Scientist: A glutamine on one of the target's helices sits amid the nanobody's hydrogen bonds and packing. The target is an isomerase from Pedobacter cryoconitis, and numbering runs sequentially along each chain, not by an antibody scheme.

Target: MQTIEESITQYGKAWSTKGLENIKMALKNCWTPVSTYVDTQNDMITGIDDLAAHINELHEQTPGNKLQQLSKVDHHHNSGRFSWEFTGPDGKKIPGMDFLEFNDQNQITSIVGFFGPFTDL

Starting nanobody: EVQLVESGGGLVQAGGSLRLSCAASGSVSNVRITGWYRQAPGKQRVVVASILSFGAIFYSNSVKGRFTISRDNAKNTVYLQMNSLKPEDTAVYYCWLAKRSGDKYWGQGTQVTVSS

Folding the sequences together gives this model.
């Protein structure tokens, strides 16, 4: 059984992998048919097939984008968080953070993504 | 629910320029991404340029440095300035947008023909 850290690594590979079937394969062991994805730019996406299709379309629609994990996953009680960075083809960077929940098999059951830096006090 | 109307296509000599416009009307809220696709004769429709709702801009490698996408949010209009046109840019150009829901909308297309 893989660790949650390994699941997050596989999840990150899905976002950097080209080709719909390759993306599905990257999600196979870290995502489930009922897992949900949502962020500030996307309404809820459910399951492996729909998330893979979304990732594949994003690659087509935003050529040259890069998404990189910047932190280890910090987790407790089957919930976690990690930071990432989106880089456009012009080199501009947008930070972000994901909140996640995962099951006892360390499959990710939900991702809630936030774009942009935290707002200062 | 969203209607997209392209304009500005036509016939132009190689090395010339054209500016395409796309006016959006109807339910234009919750737009995630908008931009331009093109379809050359016998080819599949492919992305040319896109702009995300928060302003990030992307170009295909074949047009980078020659084409510029911009938008006027007050008019719900997106533009494509096409400079240094080449015969391989000949295609029907489609305005396109997607909402946060994943719903996608297409214009009818405008023909761009670049003669040598």
């Amino acid at each position: 059984m893989q660790t949650i850290e390994e699941s997050i690594t596989q999840y990150g590979k899905a976002w950097s992998t080209k080709g719909l079937e390759n993306i599905k394969m990257a999600l196979k062991n870290c995502w489930t048919p009922v897992s949900t994805y949502v962020d500030t730019q996307n309404d809820m996406i459910t399951g492996i097939d729909d998330l893979a299709a979304h990732i594949n379309e994003l690659h087509e629609q935003t050529p040259g984008n890069k998404l990189q994990q910047l932190s280890k996953v910090d987790h407790h009680h089957n919930s976690g968080r990690f930071s990432w960075e989106f880089t456009g083809p012009d080199g501009k960077k947008i930070p972000g953070m994901d909140f996640l929940e995962f099951n006892d098999q360390n499959q990710i059951t939900s991702i809630v993504g936030f774009f942009g830096p935290f707002t200062d006090l | 629910e969203v209607q997209l109307v392209e304009s500005g296509g036509g016939l132009v000599q190689a090395g010339g320029s054209l500016r395409l416009s796309c006016a959006a009307s109807g339910s234009v809220s919750n737009v995630r991404i908008t931009g331009w696709y093109r379809q050359a004769p016998g080819k599949q429709r492919v992305v040319v340029a896109s702009i995300l709702s928060f302003g990030a801009i992307f170009y295909s490698n074949s047009v980078k440095g020659r084409f510029t996408i911009s938008r006027d949010n007050a008019k719900n209009t997106v533009y494509l300035q096409m400079n240094s046109l080449k015969p391989e840019d000949t295609a029907v150009y489609y305005c396109w947008l997607a909402k946060r829901s994943g719903d996608k909308y297409w214009g009818q297309g405008t023909q761009v023909t670049v003669s040598s």

Colleague: That is Gln61, which meets the binder's Arg32, Ser50 and Trp96. Around it, the target offers polar Gln41, acidic Asp43 and Glu57, and nonpolar Phe86 and Ile94. Every structure and binding verdict here comes from computation, not experiment.

Scientist: Is the F54I/A98K design a weaker or stronger partner for the target?

Colleague: Stronger, by prediction, so it becomes the incumbent, the design that further replacements build on. In CDR2, Ile54 keeps phenylalanine's contacts with the target's Gln41 and Ile94 and also reaches Phe86 and Phe115. In CDR3, where alanine made no lasting contact, Lys98 forms a salt bridge with the target's Glu57 and a hydrogen bond to Gln61. Either could explain the gain.

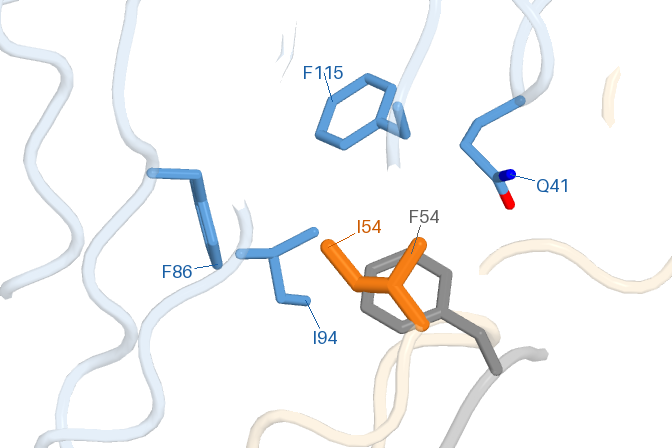
F54I beside target Gln41, Phe86, Ile94 and Phe115, with the old side chain gray, the new one orange and target residues blue. Each close-up shows one of several predicted models, with close polar atoms joined by dashes; the discussion ignores those that don't recur across predictions.

Scientist: Should I prioritize S50Y/I54F/I57P/R100D?

Colleague: No, predicted binding falls sharply, with no reliable pose. Tyrosine may crowd the spot where Ser50 bonds to the target's Gln61 backbone. Proline lacks the backbone NH that could bond to the target's Asp90, and Asp100 would bring negative charge toward its Asp43.

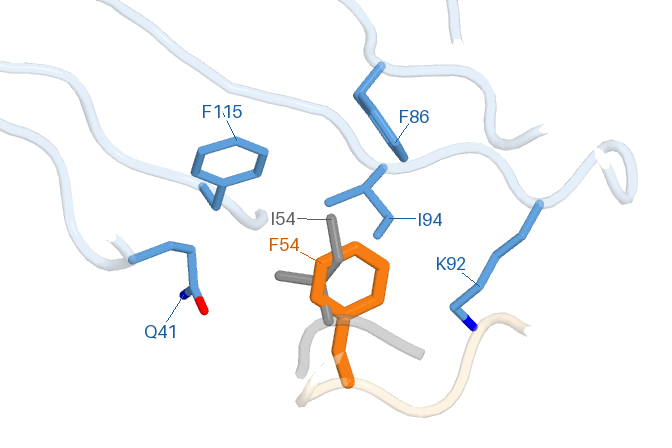
I54F laid onto the earlier pose, with target Gln41, Phe86, Ile94 and Phe115.

Scientist: Does I33V/S53R outperform the incumbent?

Colleague: No, it is predicted to underperform. Ile33 in CDR1 rests against the target's Thr62, which the shorter valine only grazes. In CDR2, Arg53 gives up serine's hydrogen bond to the target's Gln41.

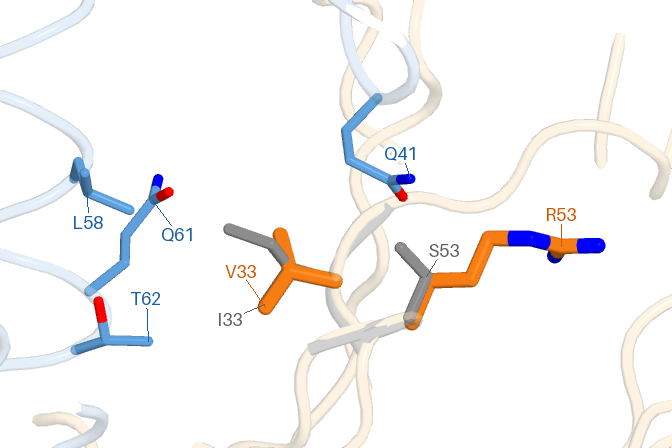
I33V/S53R with target Gln41, Leu58, Gln61 and Thr62.

Scientist: Is F58V/W96N worse at binding than the incumbent?

Colleague: Yes, far worse in the model, which finds no convincing placement. Phe58 in CDR2 covers the target's Thr62, Pro63 and Pro89, while Trp96 in CDR3 lies against its Gln61. Smaller side chains probably cannot replace those broad aromatic faces.

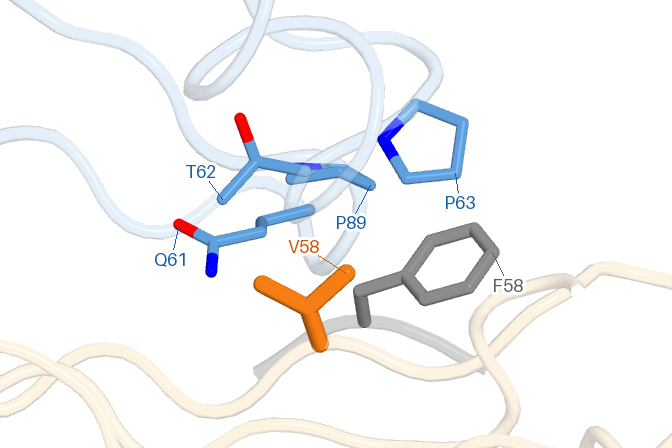
F58V with target Gln61, Thr62, Pro63 and Pro89.

Scientist: Is A56M/W96R a favourable change?

Colleague: No, it is predicted to be very unfavourable. Met56 in CDR2 adds the target's Ile94 to alanine's Phe86 and Lys92 contacts, and Arg96 trades packing on Gln61 for a salt bridge with Glu57. But the binder's Arg32 and Ile33 lose packing and Ile57 loses a backbone bond, suggesting a disturbed fit.

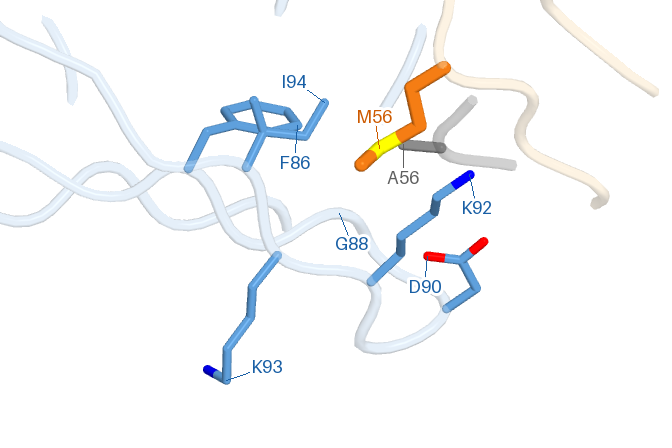
A56M with target Phe86, Lys92 and Ile94.

Scientist: Is I33N/I57R a weaker or stronger partner?

Colleague: Much weaker, the predictions say. Asn33 exchanges packing on the target's Thr62 for a hydrogen bond to Gln61, while the binder's Lys98 loses its own bond to that glutamine. Arg57 in CDR2 retains the backbone bonds to the target's Asp90, so I suspect position 33 more.

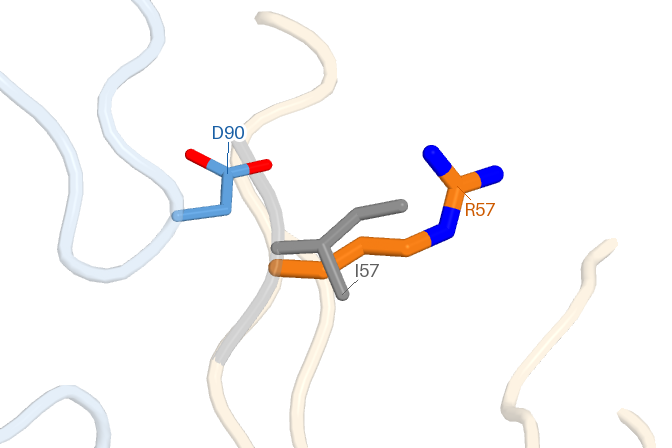
I57R with target Asp90.

Scientist: Should I prioritize L52M/G102R?

Colleague: Yes, predicted binding rises, and this becomes the incumbent. Flexible Met52 in CDR2 keeps leucine's contact with the target's Thr62 and extends to Phe86. In CDR3, where glycine had no steady partner, Arg102 lies against the target's Ile45 and His54 and pairs with Glu57. Its long chain and positive tip plausibly suit that mixed surface.

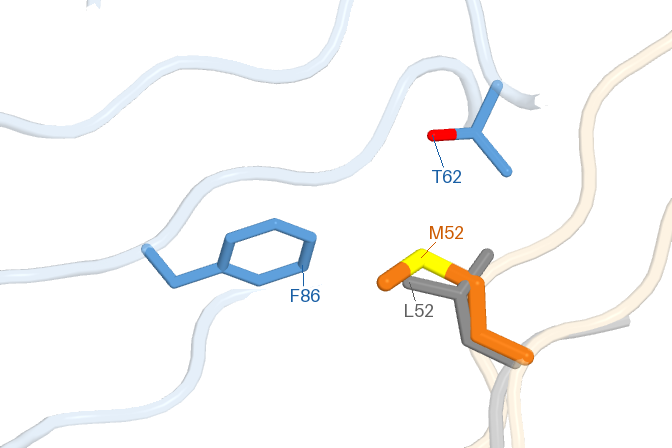
L52M with target Thr62 and Phe86.

Scientist: Does F58Y/S101R outperform the incumbent?

Colleague: No, it underperforms in the model. Tyr58 preserves the contacts with the target's Pro63 and Pro89, and Arg101 in CDR3 leans on its Asp43, which serine only brushed. The cost may lie elsewhere: the binder's Ile33 and Ala56 lose packing, and Lys98 loses its hydrogen bond.

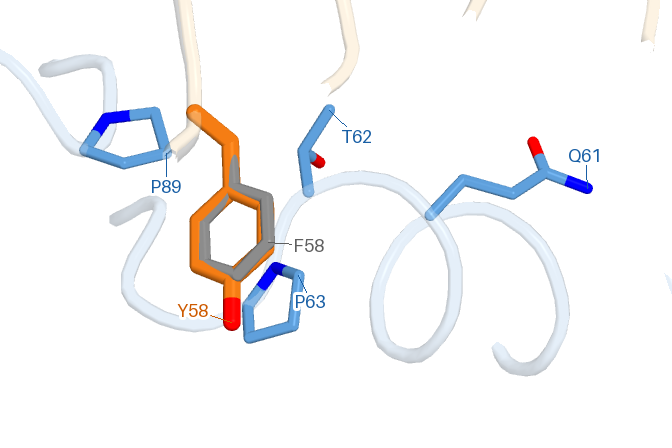
F58Y with target Thr62, Pro63 and Pro89.

Scientist: Is S50F/I54L worse than the incumbent?

Colleague: Yes, predicted binding is far worse, and the pose is uncertain. Phenylalanine lacks the hydroxyl that Ser50 offers the target's Gln61 backbone and needs much more room. Leu54 stays hydrophobic but branches differently, which might also matter.

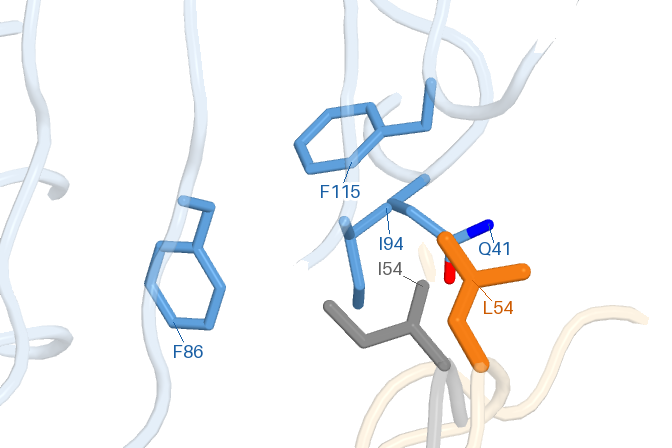
I54L with target Gln41, Phe86, Ile94 and Phe115.

Scientist: Is R32L/A56R favourable?

Colleague: No, strongly unfavourable by prediction, with no dependable pose. Leucine in CDR1 cannot make Arg32's hydrogen bond to the target's Asn42. Arg56 brings bulk and charge to where a methyl group meets the target's Phe86, close to positive Lys92, a plausible mismatch.

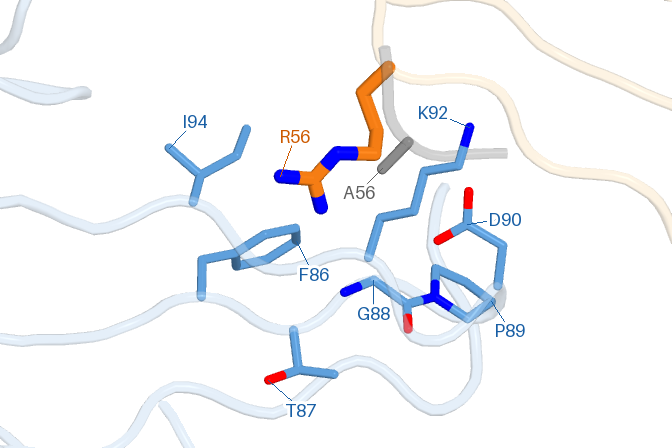
A56R with target Phe86, Asp90, Lys92 and Ile94.

Scientist: Is I33L/S53V/F58M/S101V a weaker or stronger partner?

Colleague: Far weaker, it appears from the model, which settles on no pose. The design reshapes the contact with the target's Thr62, removes the hydroxyl bonding to Gln41 and takes the ring away from Pro63 and Pro89. I cannot single out a cause.

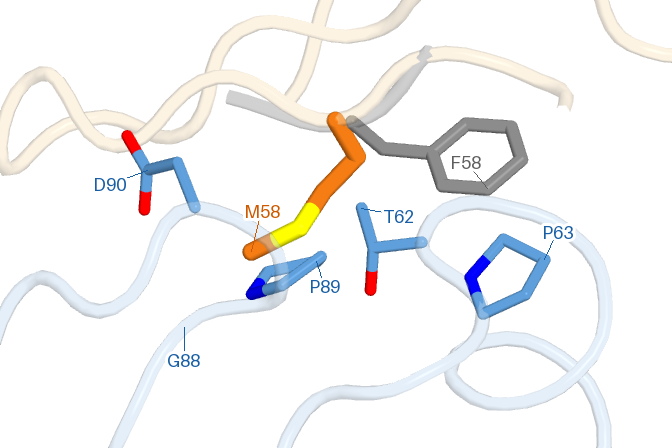
F58M laid onto the earlier pose, with target Thr62, Pro63 and Pro89.

Scientist: Should I prioritize R32M/S53R/F58Y/S101T?

Colleague: Yes, computed binding rises, making this the incumbent. Met32 stays against the target's Gln41 but loses Asn42, Arg53 only skims Gln41, Tyr58 holds both prolines, and Thr101 hardly meets Asp43. The binder's Arg102 swaps its Glu57 salt bridge for a bond to the target's Asp43 backbone. These contacts don't explain the gain. S53R and F58Y both appeared in losing designs, so context seems to matter.

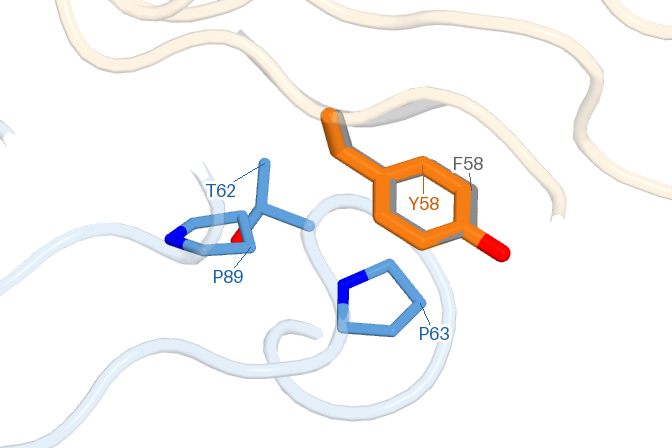
F58Y with target Thr62, Pro63 and Pro89.

Scientist: Does A56L/K98V/T101Y/R102S outperform the incumbent?

Colleague: No, it falls far behind in prediction and has no trustworthy pose. Val98 cannot pair with the target's Glu57, Ser102 is probably too short to reach its Ile45 and His54, and Leu56 may crowd its Phe86.

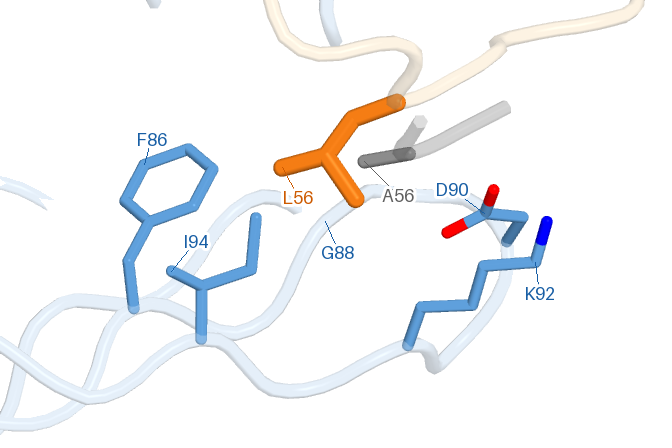
A56L with target Phe86, Lys92 and Ile94.

Scientist: Is I57K/Y58H worse than the incumbent?

Colleague: Yes, it is predicted to be worse. Lys57 keeps the backbone bond to the target's Asp90 without adding a salt bridge. His58 gains a hydrogen bond to the target's Pro63 backbone but leaves Pro89, perhaps because its smaller ring cannot span both.

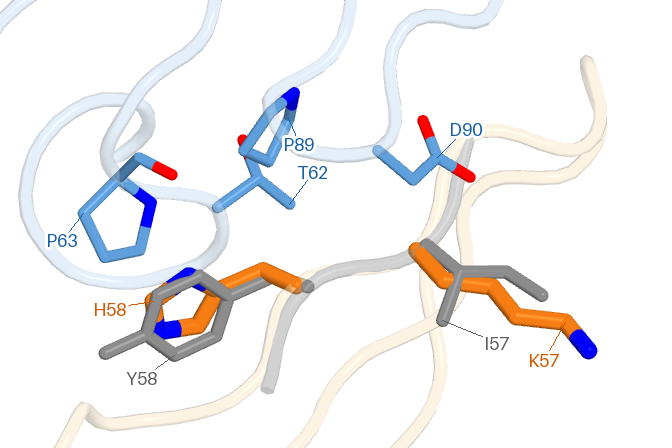
I57K/Y58H with target Thr62, Pro63, Pro89 and Asp90.

Scientist: Is M52T/I57T favourable?

Colleague: No, the computed result is very unfavourable, with no clear pose. Short, polar threonine probably cannot bridge the target's Thr62 and Phe86 as Met52 does. Thr57 could still offer its backbone to the target's Asp90, so its part is unclear.

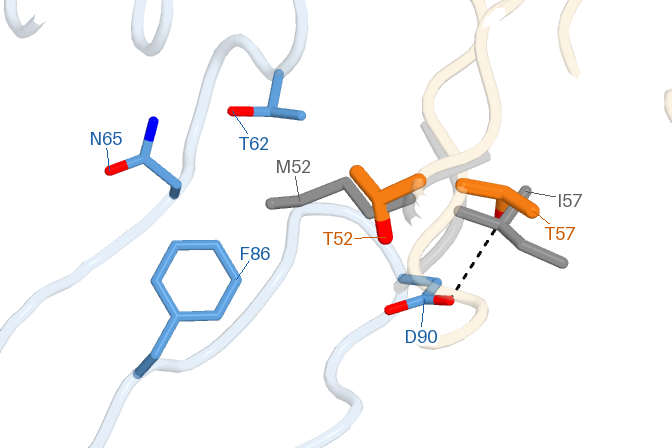
M52T/I57T with target Thr62, Asn65, Phe86 and Asp90.

Scientist: Is I33K/I57T/Y58H/T101G a weaker or stronger partner?

Colleague: Much weaker, by prediction, and the pose shifts. Lys33 leaves the target's Thr62 for Gln61, Thr57 adds a bond to Asp90, and Gly101 bonds to Glu57. But His58 loses both prolines, and the binder's Met32, Val47 and Ser50 lose their contacts. The new hydrogen bonds apparently don't compensate.

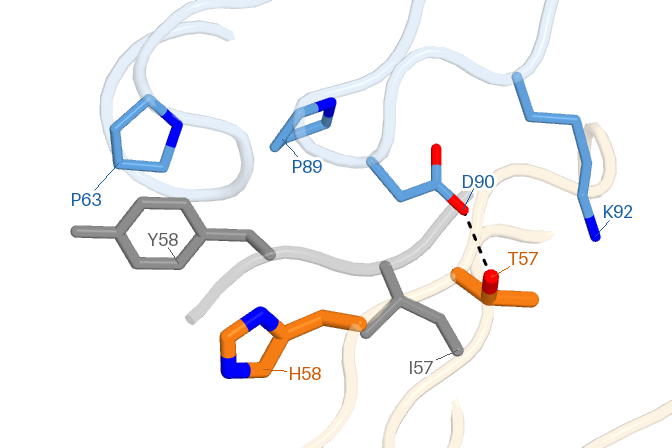
I57T/Y58H with target Pro63, Pro89, Asp90 and Lys92.

Scientist: Should I prioritize I33H/R102I?

Colleague: No, expected binding drops steeply. His33 lies against the target's Gln61 instead of Thr62. Ile102 retains none of arginine's contacts with the target's Asp43, Ile45 and His54, so hydrophobicity alone seems insufficient there. The binder's Lys98 also loses its salt bridge.

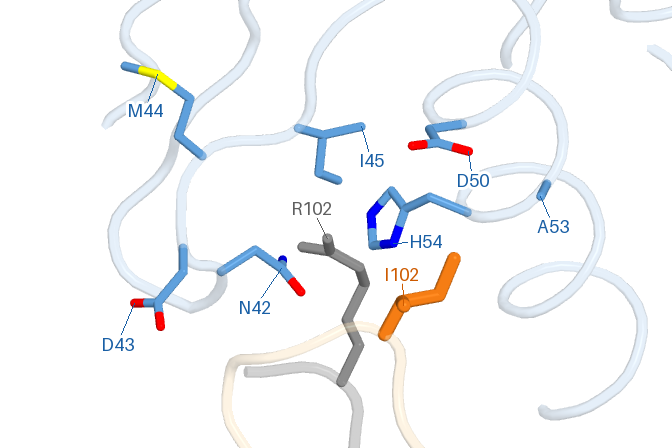
R102I with target Asp43, Ile45 and His54.

Scientist: Does M32V/I33A/S50T/G55D outperform the incumbent?

Colleague: No, it is predicted to underperform. Val32 still meets the target's Gln41, Thr50 keeps the Gln61 backbone bond and adds Thr62, and Asp55 in CDR2 rests against Lys92. However, Ala33 loses Thr62, and the binder's Val47, Ala56 and Arg102 each lose a contact, which may outweigh the additions.

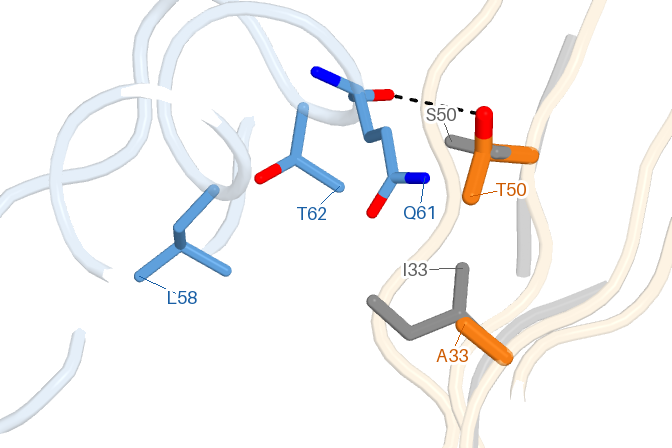
I33A/S50T with target Leu58, Gln61 and Thr62.

Scientist: Is I54F/R102G worse than the incumbent?

Colleague: Yes, far worse in the model. Phe54 keeps the target's Phe86, Ile94 and Phe115 and adds Gln41, whereas Gly102 forfeits all of arginine's contacts. That points toward position 102, though the binder's Ala56 also slips off Phe86 and Lys98 loses its hydrogen bond.

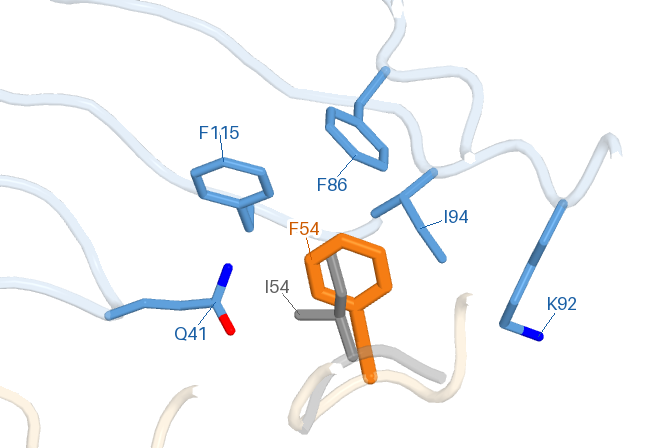
I54F with target Gln41, Phe86, Lys92, Ile94 and Phe115.

Scientist: Which design is best overall?

Colleague: The one carrying R32M/L52M/S53R/F54I/F58Y/A98K/S101T/G102R. It is predicted to bind far better than the starting nanobody, with a confidently modelled interface.

Final nanobody: EVQLVESGGGLVQAGGSLRLSCAASGSVSNVMITGWYRQAPGKQRVVVASIMRIGAIYYSNSVKGRFTISRDNAKNTVYLQMNSLKPEDTAVYYCWLKKRTRDKYWGQGTQVTVSS

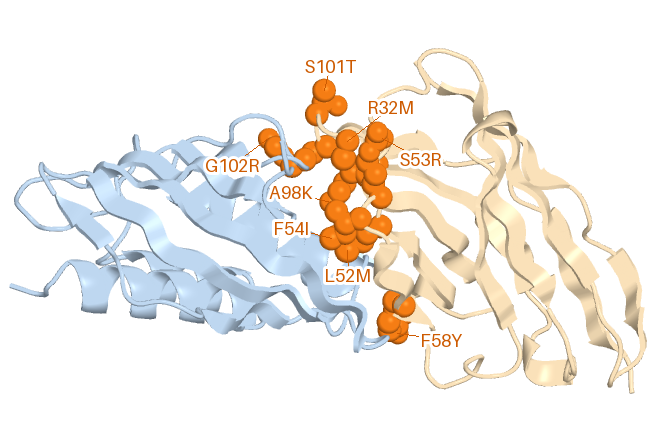
The final complex, with the target pale blue, the binder pale orange and side chains that differ from the start as orange spheres.

Scientist: What does this target want from a binder?

Colleague: Replacements always come in groups here, so individual preferences are inferences. The predictions favour nonpolar Met52, Ile54 and a small Ala56 around the target's Phe86, with Ile33 against its Thr62 and phenylalanine or tyrosine at binder position 58 across its prolines. The target's Gln61 suits Trp96 alongside it and a small hydroxyl side chain at binder position 50, while its Asp90 takes a backbone bond from Ile57.

In CDR3, they favour long, positive side chains: Lys98 and Lys104 toward the target's Glu57, Arg100 toward Asp43, and Arg102 reaching Ile45 and His54. They argue against bulk at binder positions 50 and 56, replacing Ile33 or Trp96, shortening Arg102, and trading established packing for extra polar contacts.